# A minibinder against a cyclophilin TM1367-like domain

The target is a cyclophilin TM1367-like domain-containing protein.

Target sequence: MVEKQKQKTVRVSIFAPDPEKRLSKGLEYTITIKDKGTIIDALSVIDKQVYSNPENKIFPIYKGLINSYLQLIWDGEENKIYEDCAVNAYGPNREFMNLQDDINTNLYPNSNITIVVHAD

Starting binder: MNKDQVIGFVRGMLEYFGTVDEKVYFAIPTIAHKYKDALSDDDIDEIVELVRQYAEEPVSREEVHRLVRAN

In silico complex, binder last:
């Protein structure tokens, strides 16, 4: 293998409803994905970190039921983010990325993505 | 979502994001824009005051309204 794979860093902040509180504390993931990576690639990398390290956390109400942020956020049948998720995504210079309308959007390097799961 | 739930989520995100810029551009558009139909103009003014309280800096009322209402 001779070709080097370019990579980029993105920050993903994920929130979920708390049974006692309205919104959980945010869980932040600063991760590296391939150069042409999308939100699906980012969530896939996050899932690998959560799965491979027991100290990494998924929100308690999902533990044991769903072990994947992809499963919580991505509707694989419709290839879109679930409608009960609220998503906001910006590049480092406020470049808006509408991930709800185009899940295949190539994420800006150093972008910031905020997701609220089950915001309905 | 009703307006109280929306404002509660905005408050939670305002507590999380540290800079004024993040509060205005990450905390407000994520949930308030999605559920803007649940918010009156008075509700958005409540969000403006909430953002100002957390930021402890000037925040434009017009910009917050724009971020919530814009398509």
């Amino acid at each position: 293998m001779v070709e080097k794979q370019k990579q980029k860093t993105v920050r993903v902040s994920i929130f979920a409803p708390d049974p006692e509180k309205r919104l959980s504390k945010g869980l932040e993931y600063t991760i590296t994905i391939k150069d042409k990576g999308t939100i699906i690639d980012a969530l896939s990398v996050i899932d690998k970190q959560v799965y491979s390290n027991p100290e990494n956390k998924i929100f308690p109400i999902y533990k044991g039921l769903i072990n994947s942020y992809l499963q919580l956020i991505w509707d694989g049948e419709e290839n879109k983010i679930y409608e009960d998720c609220a998503v906001n995504a910006y590049g480092p210079n406020r470049e808006f990325m509408n991930l709800q309308d185009d899940i295949n959007t190539n994420l800006y390097p150093n972008s910031n993505i905020t997701i609220v799961v089950h915001a309905d | 979502m009703n307006k109280d739930q929306v404002i509660g989520f905005v408050r939670g995100m305002l507590e999380y994001f540290g800079t004024v810029d993040e509060k205005v551009y990450f905390a407000i558009p994520t949930i308030a824009h999605k559920y803007k139909d649940a918010l009156s103009d008075d509700d958005i003014d409540e969000i403006v005051e909430l953002v100002r309280q957390y930021a402890e800096e000037p925040v434009s009322r017009e910009e917050v309204h724009r971020l919530v209402r814009a398509n």

Every structure and outcome described here is a computed prediction, and none rests on a binding measurement.

## The aromatic residues and T30 of binder helices 1 and 2

Round 1 makes F17W+Y25E in the starting binder, the first baseline, and predicted binding is much weaker. In the baseline, F17 of helix 1 rests against target F15 and T114, while Y25 of helix 2 hydrogen-bonds with target N88 and R94. Tryptophan may crowd the first site, and glutamate lacks tyrosine's broad ring. The variant cannot be placed reliably on the target, so its own contacts are unknown.

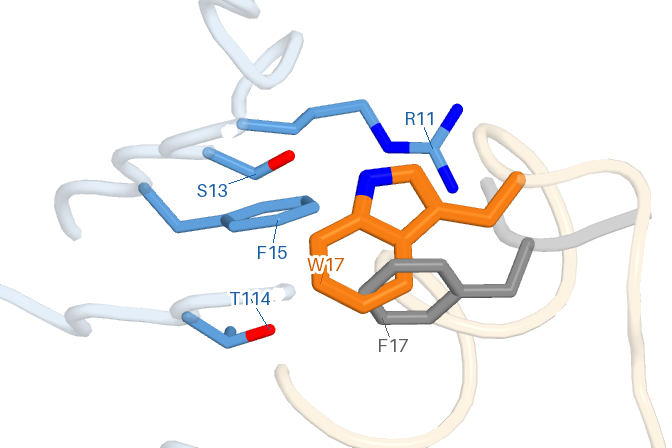
F17W beside target R11, S13, F15 and T114, with the old side chain gray, the new one orange and target residues blue. These views use one predicted model apiece and draw its polar contacts as dashes; the discussion ignores those that don't recur across predictions.

In round 2, F9E+T30Y is predicted to destabilize the complex severely. Binder F9, in helix 1, lies among target R22, L23, V116 and A119, and binder T30, in helix 2, meets target A86, N88 and T114. No dependable arrangement emerges, plausibly because a charge enters a largely nonpolar patch while a bulky ring replaces a compact side chain.

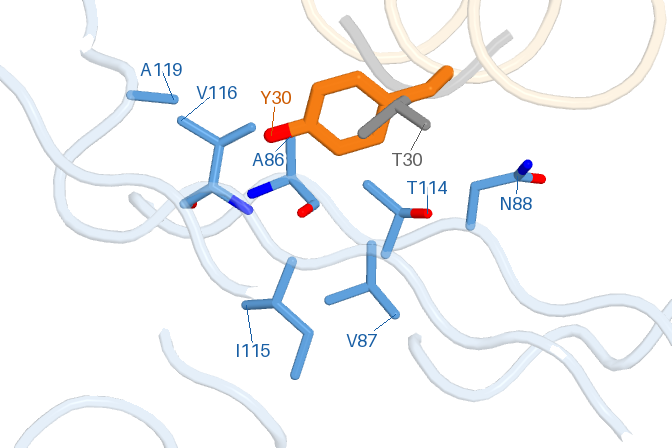
T30Y, overlaid on the baseline pose, near target A86, N88 and T114.

Round 3, Y25R+T30G, greatly underperforms in silico and leaves the binding mode unresolved. Arginine would bring a like charge toward target R94, the tyrosine's former partner. Glycine removes the side chain facing target A86 and T114 and may also loosen helix 2.

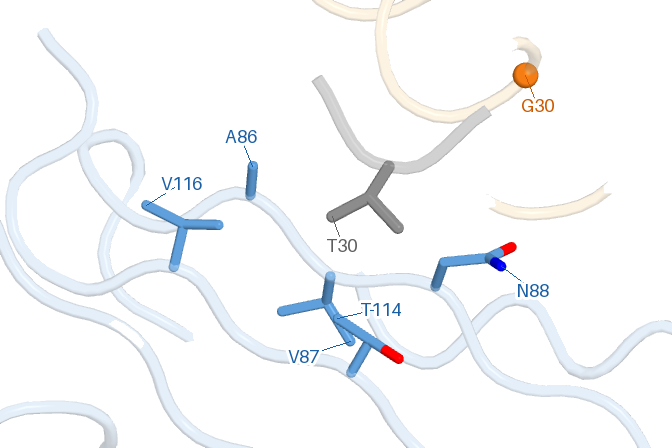
T30G, overlaid on the baseline pose, with target A86, V87, N88 and T114.

With F9R+F26A in round 4, predicted binding is weaker. Binder F26, in helix 2, normally leans against target Y90 and N112, which alanine would struggle to reach. Arginine meanwhile puts a charge near target L23 and V116. Either change could explain the variant's uncertain placement.

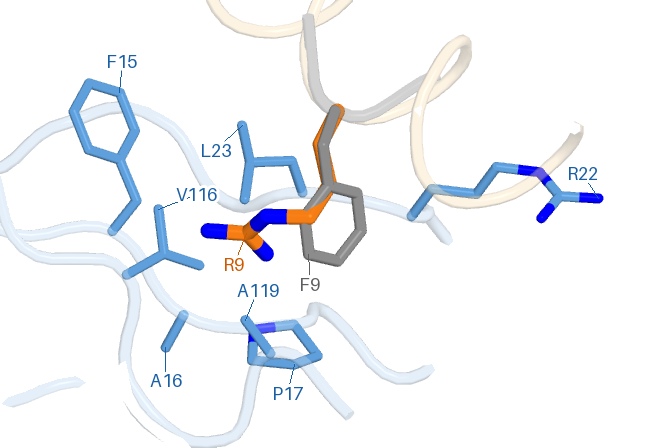
F9R, overlaid on the baseline pose, among target R22, L23, V116 and A119.

Round 5 pairs F17D+F26L and is predicted to diminish binding. Aspartate is a poor substitute for a ring beside target F15, and leucine stays hydrophobic but offers target Y90 no aromatic face. Without a trustworthy model of this complex, both explanations remain tentative.

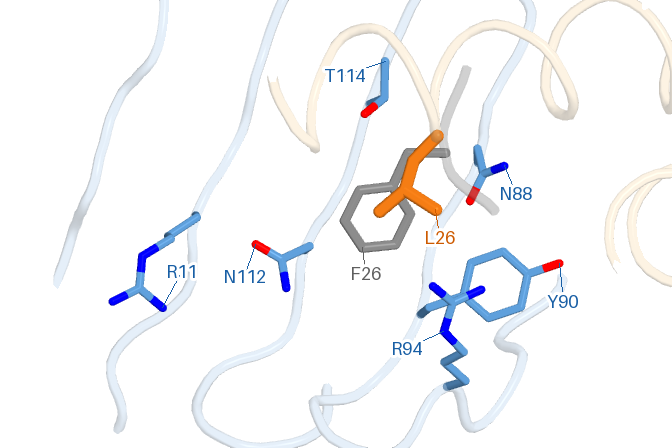
F26L near target Y90, R94 and N112.

Y16Q+E49N, in round 6, underperforms in silico and settles into no clear position. Binder Y16, in helix 1, contacts target F15 and G26 and hydrogen-bonds to target E28. Glutamine can form hydrogen bonds but cannot reproduce the ring's packing. Binder E49, in helix 3, has no persistent target contact, although it could matter through the fold.

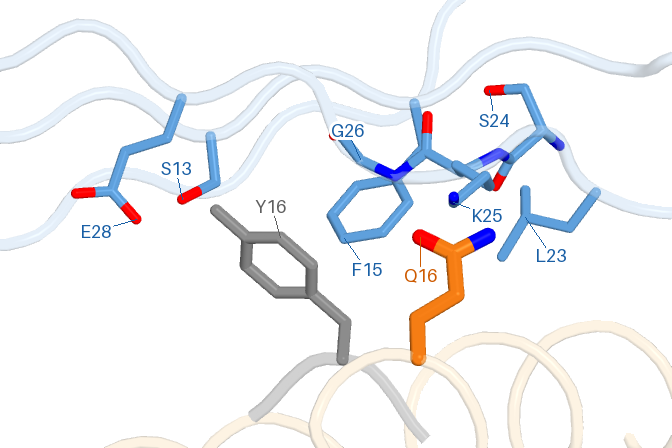
Y16Q, overlaid on the baseline pose, beside target F15, G26 and E28.

Round 7 introduces D4S+T30D, and predicted binding is far weaker. Binder D4, in helix 1, only grazes target R22. Aspartate at position 30 trades threonine's methyl group for a charge beside target A86 and T114, where shedding water would probably be costly. The variant's geometry is too uncertain to confirm this.

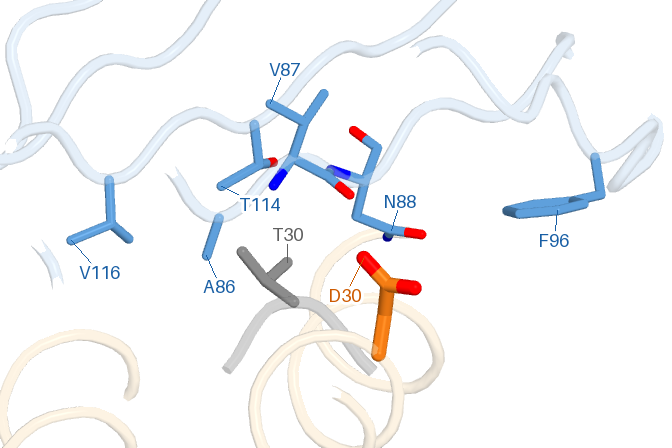
T30D, overlaid on the baseline pose, facing target A86, N88 and T114.

## The binder's N-terminus and helical face

In round 8, G12A+Y16R is predicted to destabilize the complex. Binder G12, in helix 1, just brushes target L23, so the effect of an added methyl is hard to judge. Arginine at position 16 could in principle pair with target E28, but no reliable pose supports that, and the ring against target F15 is gone.

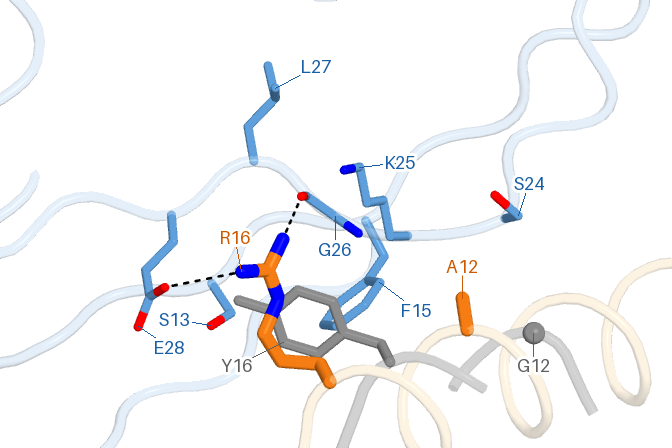
G12A+Y16R with target F15, S24, K25, G26 and E28.

Round 9, M1F+F17S, is predicted to diminish binding sharply, leaving the interface undefined. Binder M1 lies in the terminal loop against target A119 and D120, where a rigid ring may fit less readily. Serine at position 17 gives up the aromatic surface that meets target F15.

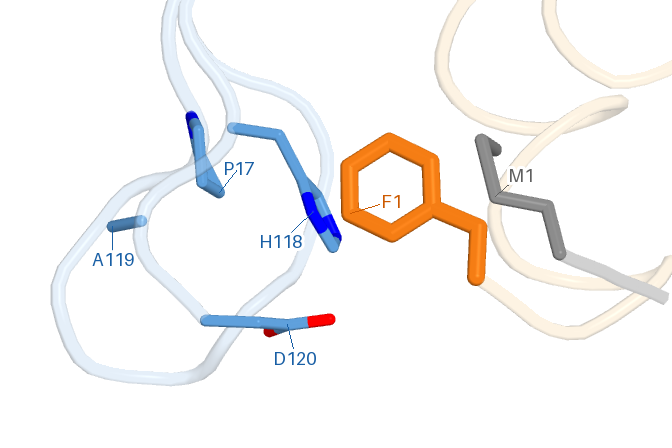
M1F near target P17, H118, A119 and D120.

Round 10 brings M1N+F9L, for which predicted binding is weaker. Leucine preserves nonpolar character but may fill the space between target L23 and V116 less completely. Asparagine offers target A119 a shorter, more polar partner than methionine. The new contacts cannot be assigned with confidence.

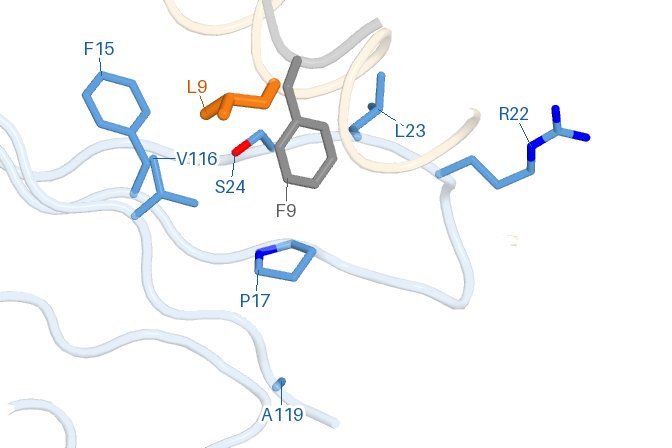
F9L among target R22, L23, V116 and A119.

G8W+T30I, in round 11, underperforms by a wide margin in silico, with no well-defined complex. Binder G8, in helix 1, makes only glancing contact with target R22, and there may be no room for tryptophan. Isoleucine keeps threonine's branching but adds bulk and removes the hydroxyl near target N88 and T114. The starting binder remains the baseline.

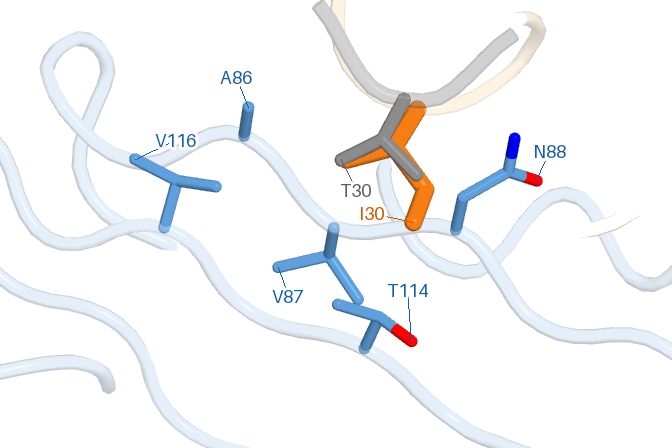
T30I beside target A86, N88, T114 and V116.

## The far end of binder helix 2

Round 12 makes K34M+Q53E, which is predicted to boost binding and becomes the baseline. Binder K34 hydrogen-bonds to the backbone of target E83 and C85. Methionine gives up those bonds and lies along target D84, C85 and A86. Position 53, in helix 3, has no lasting target contact before or after.

The binder also shifts. Its F17 gains target S24 and K25, and its K23 reaches target F15, while its M1 leaves target A119 and its Y16 leaves target F15 and G26. The gain may reflect this repositioning, and neither mutation can be credited alone.

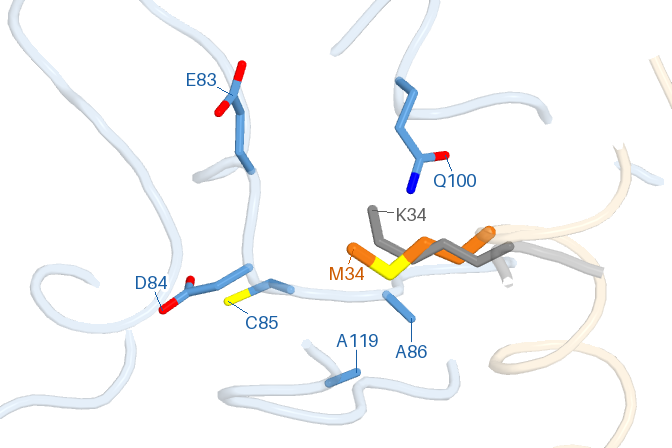
K34M alongside target E83, D84, C85 and A86.

In round 13, M34K+D37V makes predicted binding much weaker. Methionine's packing against target D84, C85 and A86 is removed, and no credible pose replaces it. Binder D37 has no regular target partner, and the starting design accommodates K34, so contacts do not explain the size of the loss. Valine may disturb helix 2.

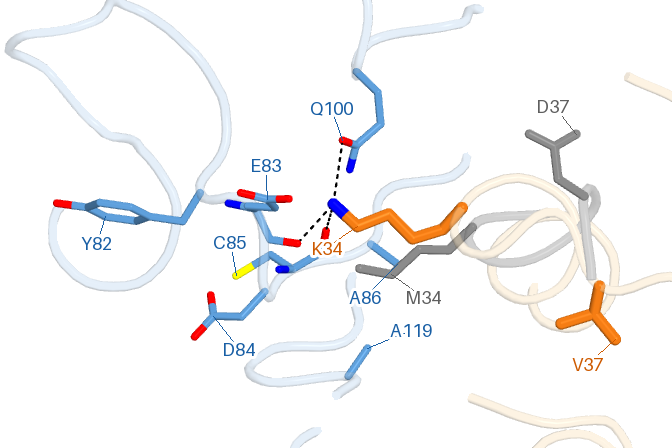
M34K+D37V with target E83, D84, C85 and A86.

Round 14, M34T+N71K, is predicted to destabilize the complex. The shorter threonine touches target A119 instead of the stretch from D84 to A86, suggesting that reach matters. In the binder's terminal loop, lysine loses N71's faint contact with target F96 and N98. The binder moves, bringing its M13 and Y16 onto target F15, while its K23 leaves that ring and its F17 leaves target S24 and K25.

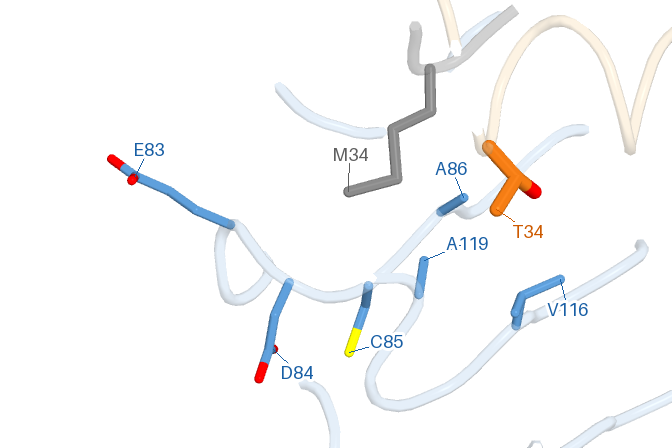
M34T near target D84, C85, A86 and A119.

## Around target R11, F15 and R94

With V24L+E63Q in round 15, predicted binding is far weaker. Binder E63, in helix 4, forms a salt bridge with target R94 that neutral glutamine cannot retain. Binder V24, in helix 2, skims target F15, and leucine might crowd that ring. The variant's position is too doubtful to distinguish these effects.

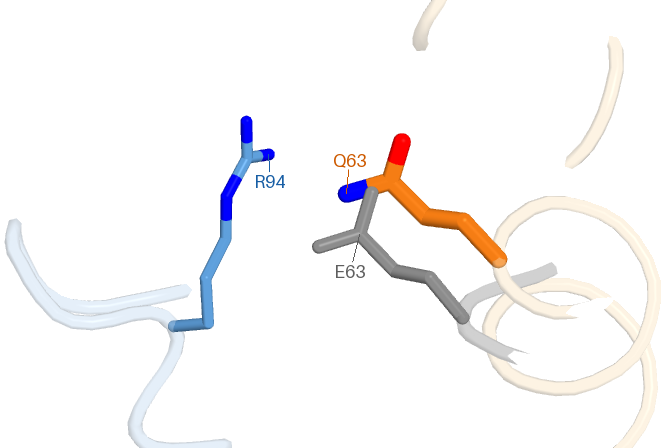
E63Q beside target R94.

Round 16 tests F17E+E22N, which is predicted to diminish binding greatly and yields no settled interface. Glutamate puts a charge where binder F17 meets target F15, S24 and K25. Asparagine removes the charge with which binder E22, in helix 2, forms a salt bridge to target R11. Both losses could contribute.

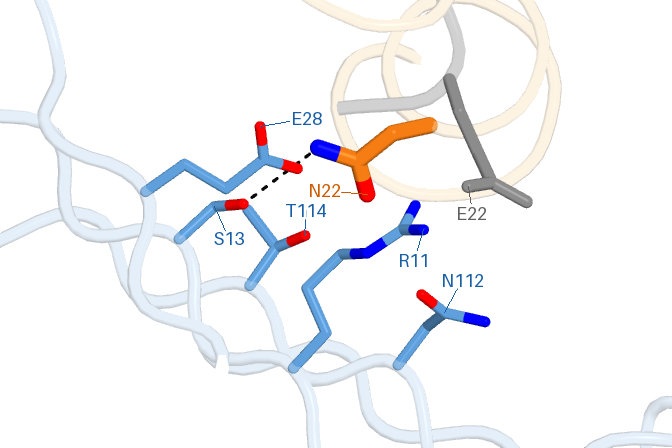
E22N near target R11, S13 and E28.

In round 17, K23S+M34K is predicted to stabilize the complex substantially, and both mutations enter the baseline. Binder K23, in helix 2, contacts target F15 and G26. Serine keeps the F15 contact and adds a hydrogen bond to target E28. The restored K34 again hydrogen-bonds to the backbone of target E83 and C85. Elsewhere, binder V24 closes onto target F15 and binder T30 hydrogen-bonds to target Y90.

A smaller residue at position 23 may let helix 2 seat more closely. M34K also appears in round 13, with the opposite outcome, so lysine alone is unlikely to explain the gain.

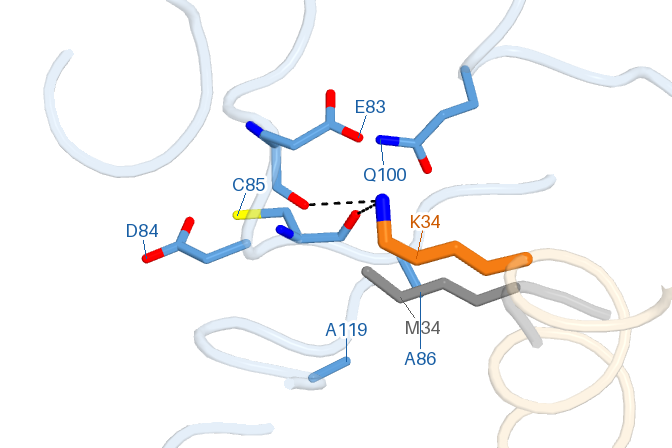
M34K alongside target E83, D84, C85 and A86.

Round 18, Y16H+Y35F, strongly underperforms in silico. Binder Y16 now lies along target L23, S24 and K25, whereas histidine contacts target F15 and G26, and binder M13 also gains F15. Phenylalanine at position 35, in helix 2, still touches target A119 but lacks the hydroxyl that bonds to its backbone. The lost bond, the rearranged helix 1 contacts or both may be responsible.

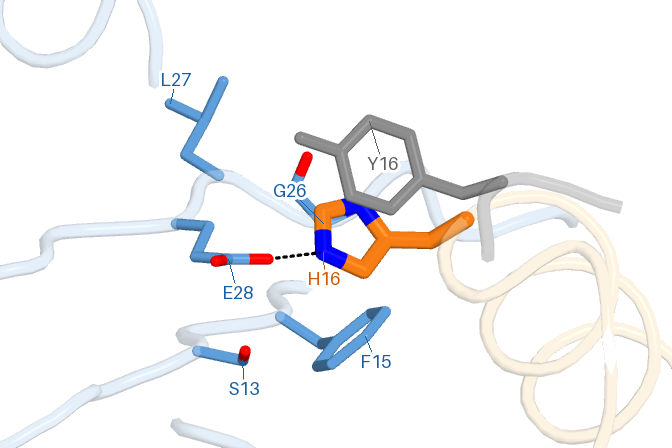
Y16H near target F15, G26 and E28, with the baseline binder overlaid on the new pose.

## The interface as a whole

The best design comes from round 17 and far outperforms the starting binder in silico. Because position 34 returns to lysine, it differs from the start only by K23S+Q53E.

Final binder: MNKDQVIGFVRGMLEYFGTVDESVYFAIPTIAHKYKDALSDDDIDEIVELVREYAEEPVSREEVHRLVRAN

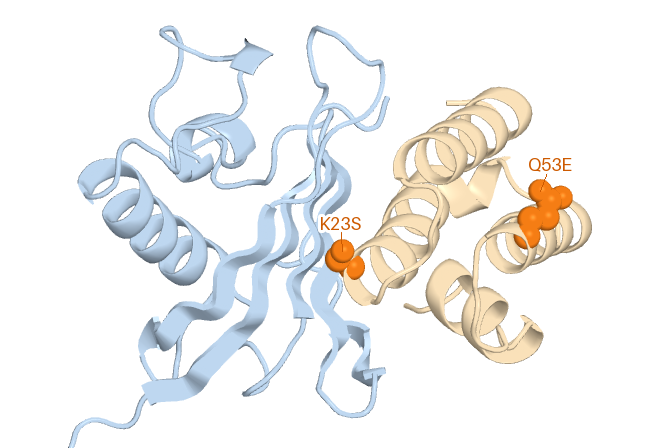
The final complex, with the target pale blue, the binder pale orange and the side chains changed by K23S+Q53E as orange spheres.

The predictions favor an aromatic face on binder helix 1, with F9 against target V116 and A119, Y16 along target L23 to K25, and F17 on target F15. In helix 2, they favor compact S23, V24 and A27 around that same target ring, with serine bonding to target E28. Aromatic F26 and the small, hydroxyl-bearing T30 of the binder both engage target Y90.

Polar contacts complete the favored interface. The binder's acidic E22 and E63 pair with target R11 and R94, and its K34 and Y35 donate hydrogen bonds to the target backbone, although methionine also serves at position 34 in a shifted pose.

The predictions disfavor replacing the aromatic residues with charged or small side chains, changing the size or charge of T30, neutralizing the salt bridges, shortening residue 34 and removing the hydroxyl of Y35. Since every round changes two residues, each of these preferences is an inference from paired mutations.